Researcher: The nanobody covers a patch of helices and loops on bacterial acyl carrier protein, where nonpolar side chains lie among charged ones.

The target sequence is: MDSIFNKVRSIVAEQLGVDEEEITPNTSFEDLNADSLDIVELIMALEEEFDIEIPDEDAEKLTTVGAAVEYIREHIK

The starting nanobody is: QVQLQESGGGLVQAGGSLRLSCTTSGFTSGIIVVSWFRQAPGEEREFVGAIFVRDGSTDYADSVKGRFTISRDNAKNTFYLQMNSLKTEDTAVYYCAALARLEYPPGESYSYWGQGTQVTVSS

Structure prediction before any mutation:
């Protein structure tokens, strides 16, 4: 069973073209040079993977990998 | 006042064990994750492992898997890094870091860092 963190790390690495080893819970998407389109696509990928909806107002606050993981954990069944 | 304080560093022989502590205080809106990092002289800071506070799930760098364990004292604001089977390449300054929610503006998160504790593993 993959942890939520491992799944998010894999998605971020794929979407942003970075090595998984460079991603930690404290890593911000800004540190990975994500632009606004990258963030929209990342949010959509997370919604699809975890079968959740992330409203724009919540998505704006998901600026780090750890915050994204925690949000997903709070919103899946 | 938000603070993280590492302790427990020191000199230990290869093959030995050491437990580091990270005491947290002043976090009003809660800690999402506590991570451990290390930095050897002349190298970039390296992720060691992390524990997510809500469910206790952990993740570790490949170089320390099976040797290091992160845990939390539920009765206290203290997180531990148990380091077993230490190698000379584990020599570094070890830092704890907390990703925590800000009270203002609500919903945003920020990383807080300790000052570091030296671990030296002799052969």
């Amino acid at each position: 069973m993959d942890s939520i963190f491992n799944k998010v790390r894999s998605i971020v690495a794929e979407q942003l073209g970075v090595d998984e080893e460079e991603i930690t819970p404290n890593t911000s998407f800004e540190d990975l040079n994500a632009d606004s389109l990258d963030i929209v696509e990342l949010i959509m990928a997370l919604e699809e993977e975890f079968d959740i909806e992330i409203p724009d107002e919540d998505a704006e606050k998901l600026t780090t990998v750890g915050a994204a993981v925690e949000y997903i954990r709070e919103h899946i069944k | 006042q938000v603070q993280l304080q590492e302790s427990g560093g020191g000199l230990v022989q290869a093959g030995g064990s050491l437990r580091l502590s990270c005491t947290t205080s002043g976090f009003t809106s809660g800690i999402i994750v506590v991570s451990w990092f290390r930095q050897a002289p002349g190298e970039e800071r390296e992720f060691v492992g992390a524990i997510f506070v809500r469910d206790g799930s952990t993740d570790y760098a490949d170089s320390v898997k099976g040797r290091f364990t992160i845990s939390r004292d539920n009765a206290k604001n203290t997180f531990y890094l148990q380091m077993n089977s230490l190698k000379t390449e584990d020599t570094a300054v070890y830092y704890c870091a907390a990703l925590a929610r800000l009270e203002y503006p609500p919903g945003e998160s920020y990383s807080y860092w300790g000052q570091g504790t030296q671990v030296t593993v002799s052969s």

Modeller: Every structure, gain, loss and unchanged result here is a computational estimate, not a measurement. Numbering runs sequentially along each chain. Mutations are always in the nanobody, and the residues they contact are the target's.

Researcher: What does Phe52Met + Ala97Leu do?

Modeller: Phe52 in CDR2 rests against the target's Phe5, Pro25, Gly66 and Val69, while Ala97 in CDR3 grazes Asn26. The pair is predicted to diminish binding sharply. No reliable complex emerges. Losing the ring or crowding position 97 could be responsible.

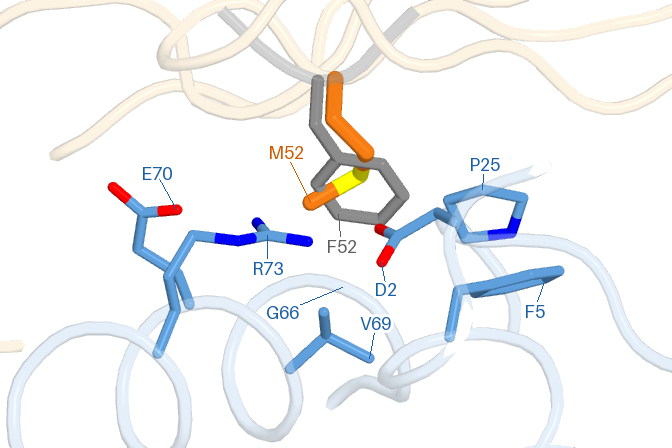
Phe52Met, old side chain gray and new orange, with target residues including Phe5, Pro25 and Val69 in blue. These views use one predicted model apiece and draw its polar contacts as dashes; the text goes by what most predictions agree on, which may be fewer bonds.

Researcher: And Leu99Asp, in CDR3?

Modeller: Leu99 lies against Thr64 and Gly66. This mutant is far inferior by the score and cannot be placed with confidence. Burying a charge where leucine sat is probably costly.

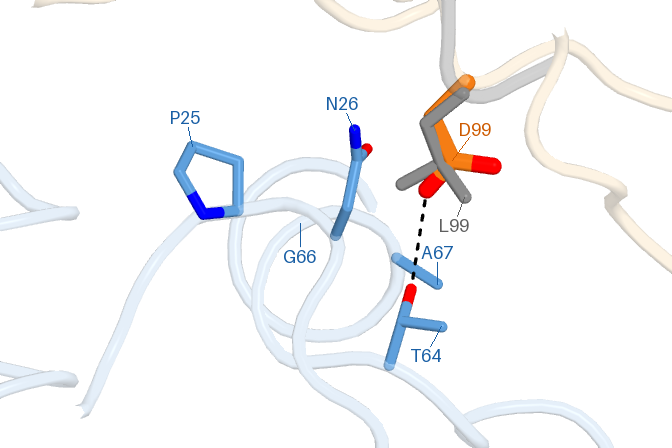
Leu99Asp beside the target's Thr64 and Gly66.

Researcher: What about Ser57Glu, in CDR2?

Modeller: Ser57 only just reaches Arg73. The mutation is predicted to boost binding, making this the current lead. Glutamate forms a salt bridge with Arg73 and both touches and hydrogen-bonds to Ser3. Its reach and charge seem to outweigh a lost contact between nanobody Leu99 and target Thr64.

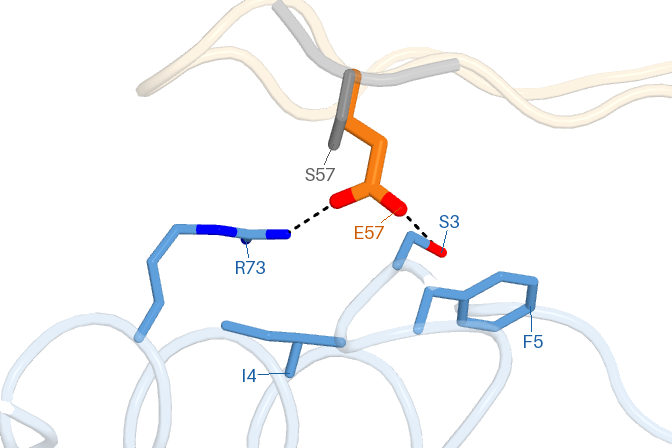
Ser57Glu with the target's Ser3 and Arg73.

Researcher: How does Glu108Arg fare on that background?

Modeller: Glu108 in CDR3 leans on Lys61. Arginine is inferior by the score. It moves to Thr63, perhaps repelled by the lysine. The nanobody gains contacts with Thr64, but its losses include Glu57's hydrogen bond to Ser3 and Arg101's salt bridge to Glu70.

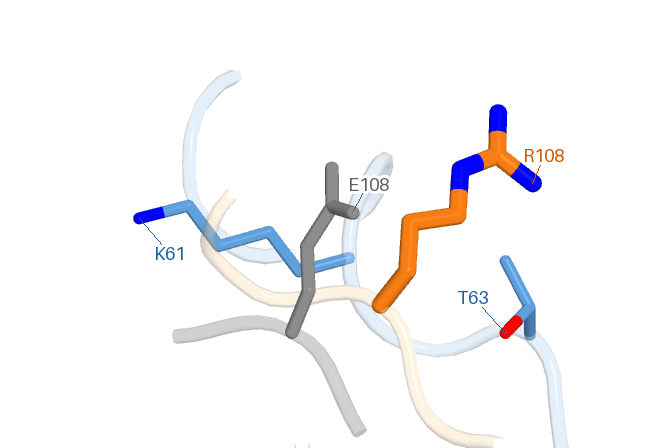
Glu108Arg near the target's Lys61 and Thr63.

Researcher: What happens with Arg54Gln + Ser109Ala?

Modeller: Arg54 in CDR2 contacts Glu70 and Arg73 and pairs with Glu74; Ser109 in CDR3 skims Thr64 and Ala67. The mutant is superior by the score and becomes the current lead. Gln54 keeps only Arg73, and Ala109 remains peripheral. Nanobody Ile32, Leu99 and Glu108 pick up Ala67, Thr64 and Thr63 respectively, while Arg101 lets go of Glu74, and Glu108 of Lys61. Removing a positive charge beside Arg73 may help, but neither mutation can be credited alone.

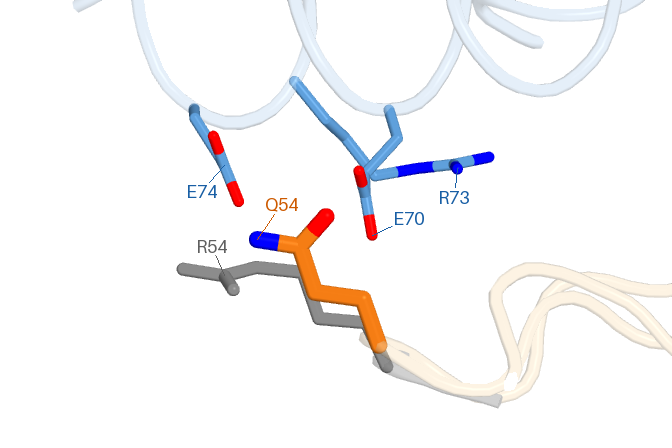
Arg54Gln facing the target's Glu70, Arg73 and Glu74.

Researcher: And Ser111Leu, in CDR3?

Modeller: Ser111 hydrogen-bonds to Asn26. Predicted binding is about unchanged, so serine stays. Leucine rests on Asn26 instead, and a few contacts shift elsewhere, suggesting that this hydrogen bond is dispensable.

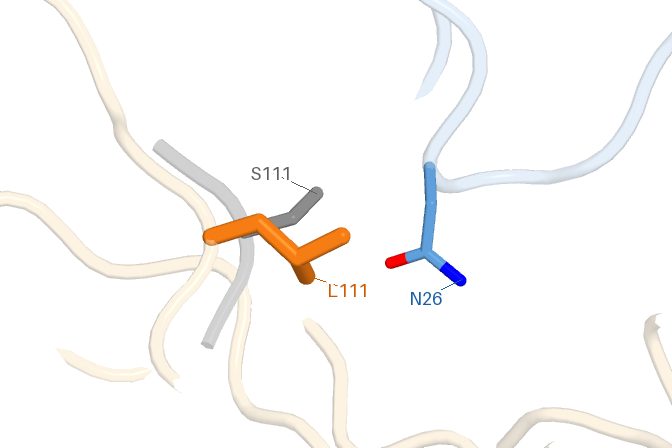
Ser111Leu beside the target's Asn26.

Researcher: What does Gly107Tyr do in the same loop?

Modeller: Gly107 brushes Lys61. Tyrosine is predicted to diminish binding. It finds no lasting partner, and nanobody Ile32 and Glu108 lose Ala67 and Thr63. The loop may need glycine's flexibility.

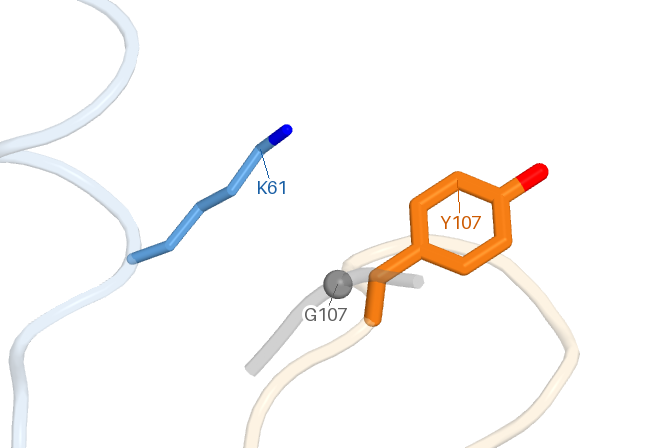
Gly107Tyr near the target's Lys61.

Researcher: How about Ala109Pro?

Modeller: Ala109 lightly touches Thr63, Thr64 and Ala67. By the score, proline is far inferior. It settles on Ala67, but nanobody Ile32 loses that residue, Ala50 loses Pro25 and Gln54 loses Arg73. A stiffer loop may shift how the nanobody sits.

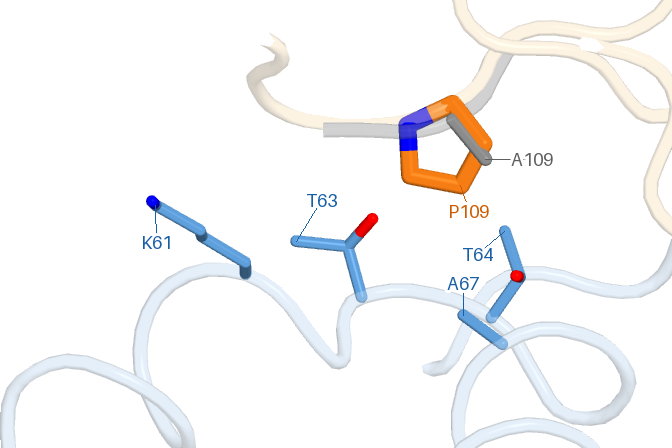
Ala109Pro with the target's Thr63, Thr64 and Ala67.

Researcher: And Gly107Ala + Ser111Tyr?

Modeller: Gly107 sits at the edge of Lys61, and Ser111 bonds to Asn26. Together the mutations are predicted to diminish binding greatly. With no trustworthy arrangement, contacts cannot show whether lost flexibility or added bulk is responsible.

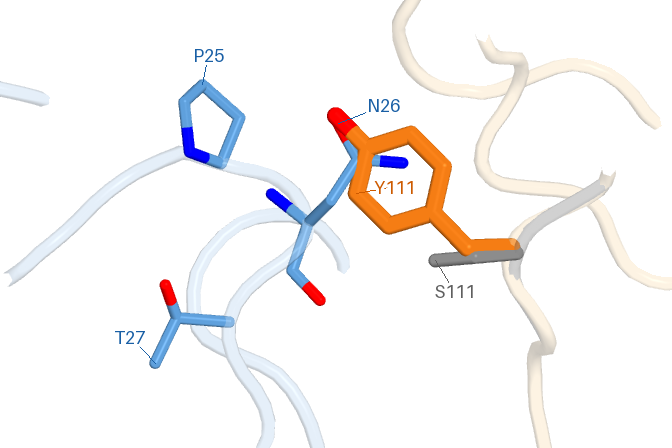
Ser111Tyr, laid onto the earlier design's pose, near the target's Pro25, Asn26 and Thr27.

Researcher: What comes of Asp55Leu, in CDR2?

Modeller: Asp55 lies against Arg73 and forms a salt bridge with it. Leucine is inferior by the score. It still touches Arg73, so the missing charge pair is the likely cost.

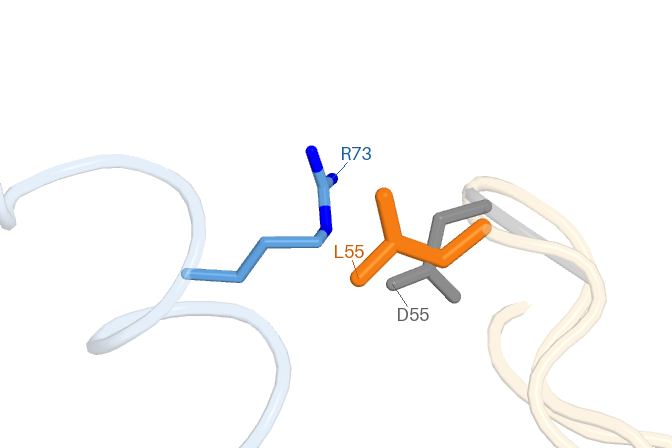
Asp55Leu beside the target's Arg73.

Researcher: What about Val33Ala, in CDR1?

Modeller: Val33 presses on Pro25. Alanine is predicted to boost binding and joins the current lead. It hardly reaches Pro25, so contacts do not explain the gain. Possibly a smaller side chain lets its neighbours settle more comfortably.

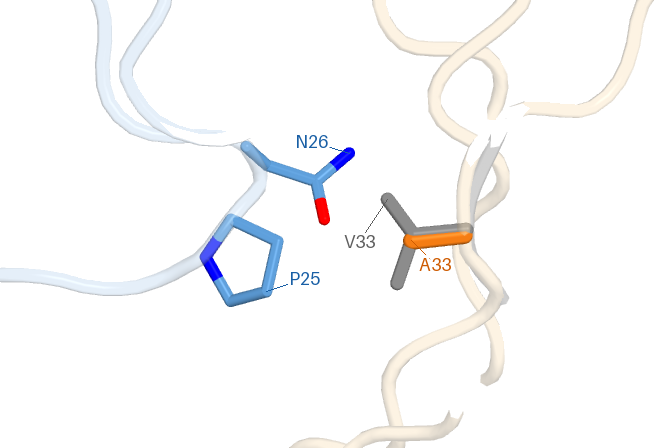
Val33Ala next to the target's Pro25 and Asn26.

Researcher: How does Ile32Val + Asp59Leu compare?

Modeller: Ile32 in CDR1 spans Ala67 and Glu70; Asp59 in CDR2 touches Phe5 and pairs with Arg9. By the score, this mutant is inferior. Val32 keeps only Glu70, and Leu59 only Phe5. Either the shorter reach or the lost salt bridge could account for it.

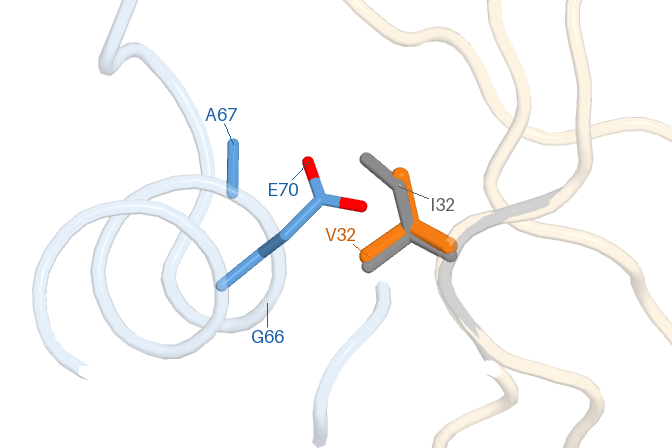
Ile32Val with the target's Ala67 and Glu70.

Researcher: And Ser111Asn?

Modeller: This replaces the serine bonded to Asn26. The mutant is roughly level by the score, and the current lead stands. Asparagine adds a hydrogen bond to Asn26's backbone and closer packing, which may merely repay the cost of shedding water.

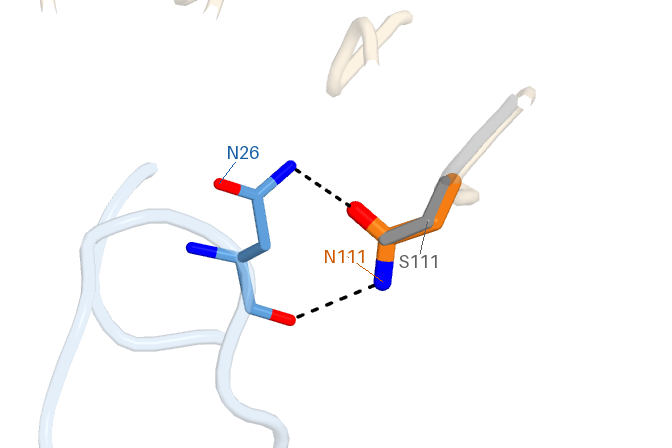
Ser111Asn facing the target's Asn26.

Researcher: What does Phe52Asp do?

Modeller: The ring covers Phe5, Pro25, Gly66 and Val69. Aspartate is predicted to diminish binding severely, leaving no dependable model of the complex. A small charged group probably suits this nonpolar patch poorly.

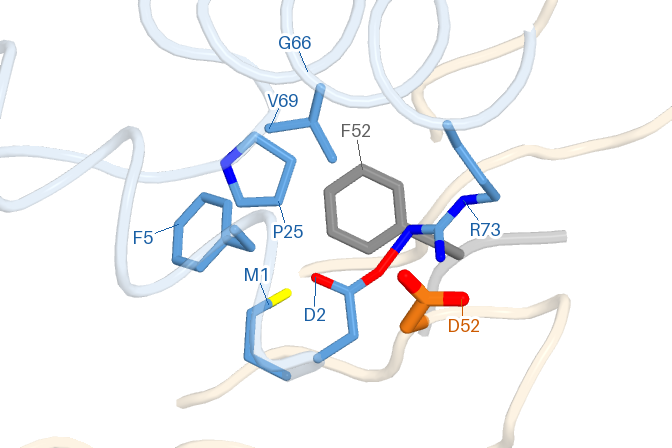
Phe52Asp among the target's Phe5, Pro25, Gly66 and Val69.

Researcher: And Ile32Tyr + Phe52Trp?

Modeller: Ile32 meets Ala67 and Glu70, and Phe52 occupies that same patch. The pair is far inferior by the score. Tyr32 keeps only Glu70, while Trp52 holds the patch and extends to Glu70 and Arg73. Despite some new contacts, nanobody Glu57 loses its hydrogen bond to Ser3, and Asp59 its salt bridge to Arg9. Either larger ring might displace these polar pairs.

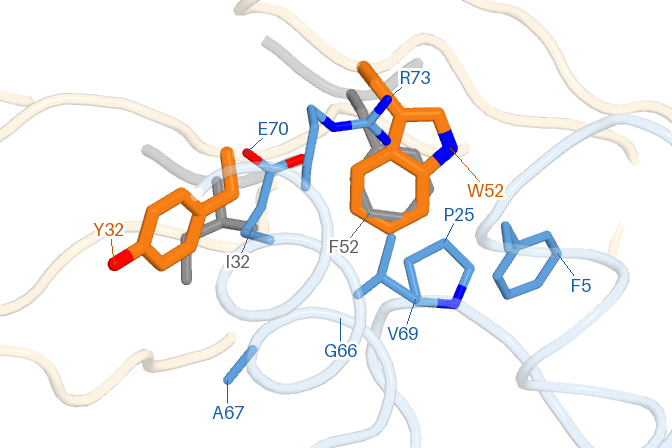
Ile32Tyr + Phe52Trp with the target's Phe5, Pro25, Glu70 and Arg73.

Researcher: How does Ala109Pro behave now that the current lead has Ala33?

Modeller: Ala109 still skims Thr63, Thr64 and Ala67. Proline is predicted to diminish binding. Nanobody Ala33 gains Pro25 and Glu57 bonds to Ile4's backbone, but proline again takes Ala67 from Ile32, apparently a poor exchange.

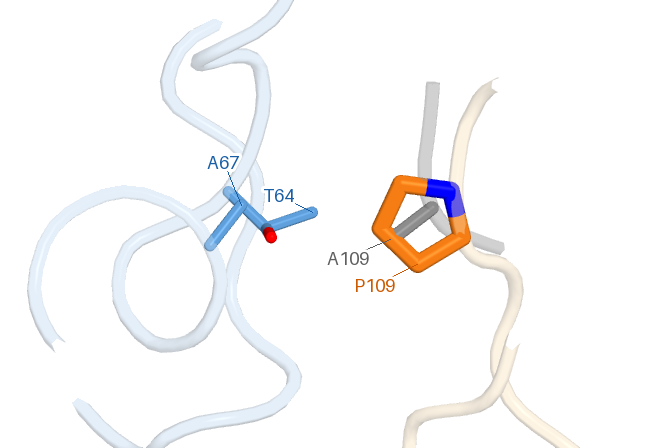
Ala109Pro beside the target's Thr64 and Ala67.

Researcher: What about Ala33Met?

Modeller: Ala33 makes only glancing contact with Pro25. Methionine comes out far inferior by the score, with no convincing placement. Since alanine also outperforms valine, space here is probably tight.

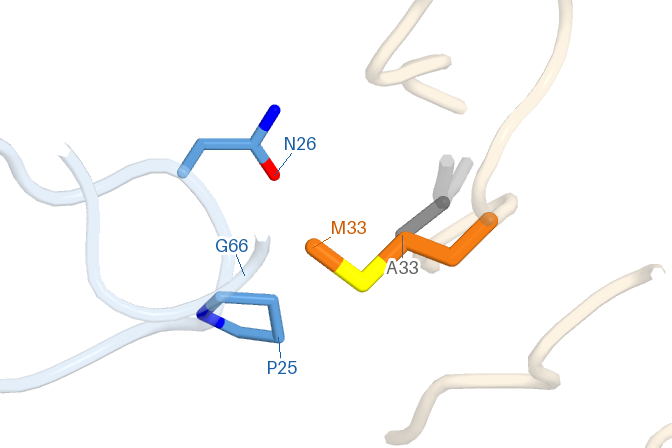
Ala33Met near the target's Pro25, Asn26 and Gly66.

Researcher: And Ile32Thr?

Modeller: Ile32 lies across Ala67 and Glu70. The mutation is predicted to diminish binding. Threonine keeps Glu70 and hydrogen-bonds to it but gives up Ala67, suggesting that nonpolar packing is worth more here.

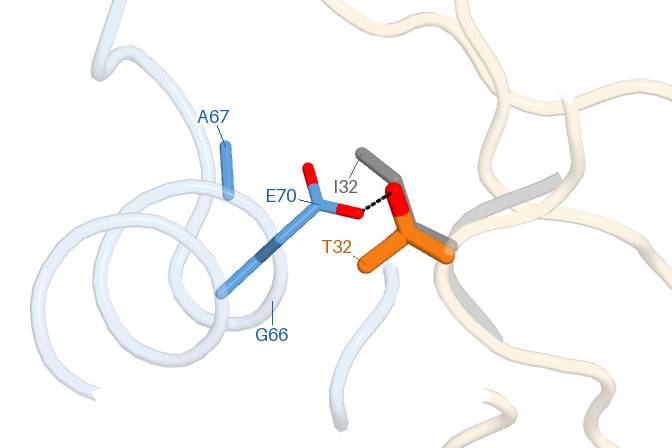
Ile32Thr against the target's Ala67 and Glu70.

Researcher: What happens with Glu57Tyr?

Modeller: Glu57 bonds to Ser3 and pairs with Arg73. By the score, tyrosine is inferior. It hydrogen-bonds to Ser3 and Asn6 and reaches Phe5, but the salt bridge goes, as does nanobody Asp55's packing against Arg73. Charge seems to matter more than the added contacts.

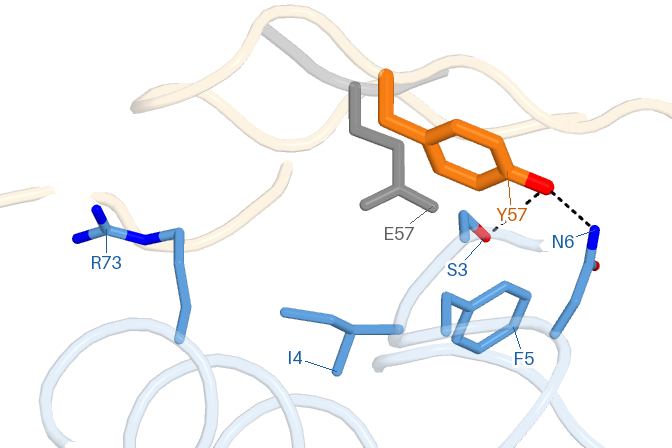
Glu57Tyr with the target's Ser3, Phe5, Asn6 and Arg73.

Researcher: Which design is best overall?

Modeller: Val33Ala + Arg54Gln + Ser57Glu + Ser109Ala is far superior to the start by the score, with a confidently predicted interface.

Its sequence is: QVQLQESGGGLVQAGGSLRLSCTTSGFTSGIIAVSWFRQAPGEEREFVGAIFVQDGETDYADSVKGRFTISRDNAKNTFYLQMNSLKTEDTAVYYCAALARLEYPPGEAYSYWGQGTQVTVSS

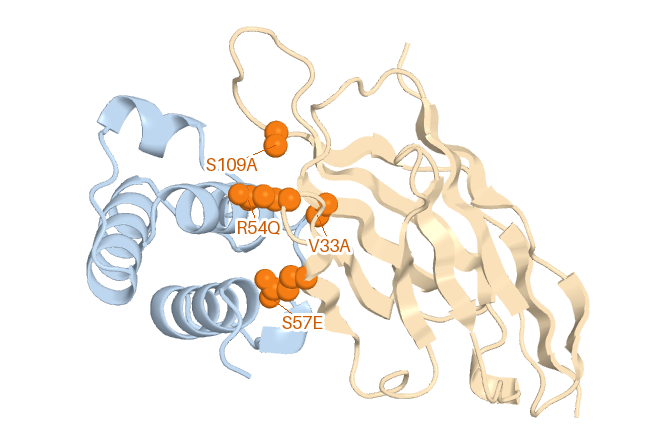
The whole final complex, target pale blue and nanobody pale orange, with side chains that differ from the start as orange spheres.

Researcher: So what does this target want from a binder?

Modeller: The predictions favor a closely fitted nonpolar centre. Nanobody Phe52 covers the target's Phe5, Pro25, Gly66 and Val69, Leu99 covers Thr64 and Gly66, and Ile32 spans Ala67 and Glu70. Framework Phe37 and Phe47 rest on the target's Thr24, though no mutant tests them. Nanobody position 33, beside target Pro25, does best small.

Around that centre, they favor acidic side chains at nanobody positions 55 and 57, facing target Arg73. Asp59's pairing with target Arg9 may also help. Gln54 and Ala109 are supported only together, glycine is preferred at 107, and position 111 accepts serine, leucine or asparagine about equally.

They argue against charge at nanobody positions 52 and 99, bulk at 33, proline at 109 and enlarging 32 and 52 together. Extra contacts alone do not ensure stronger predicted binding, especially when they cost a salt bridge to the target's Arg73.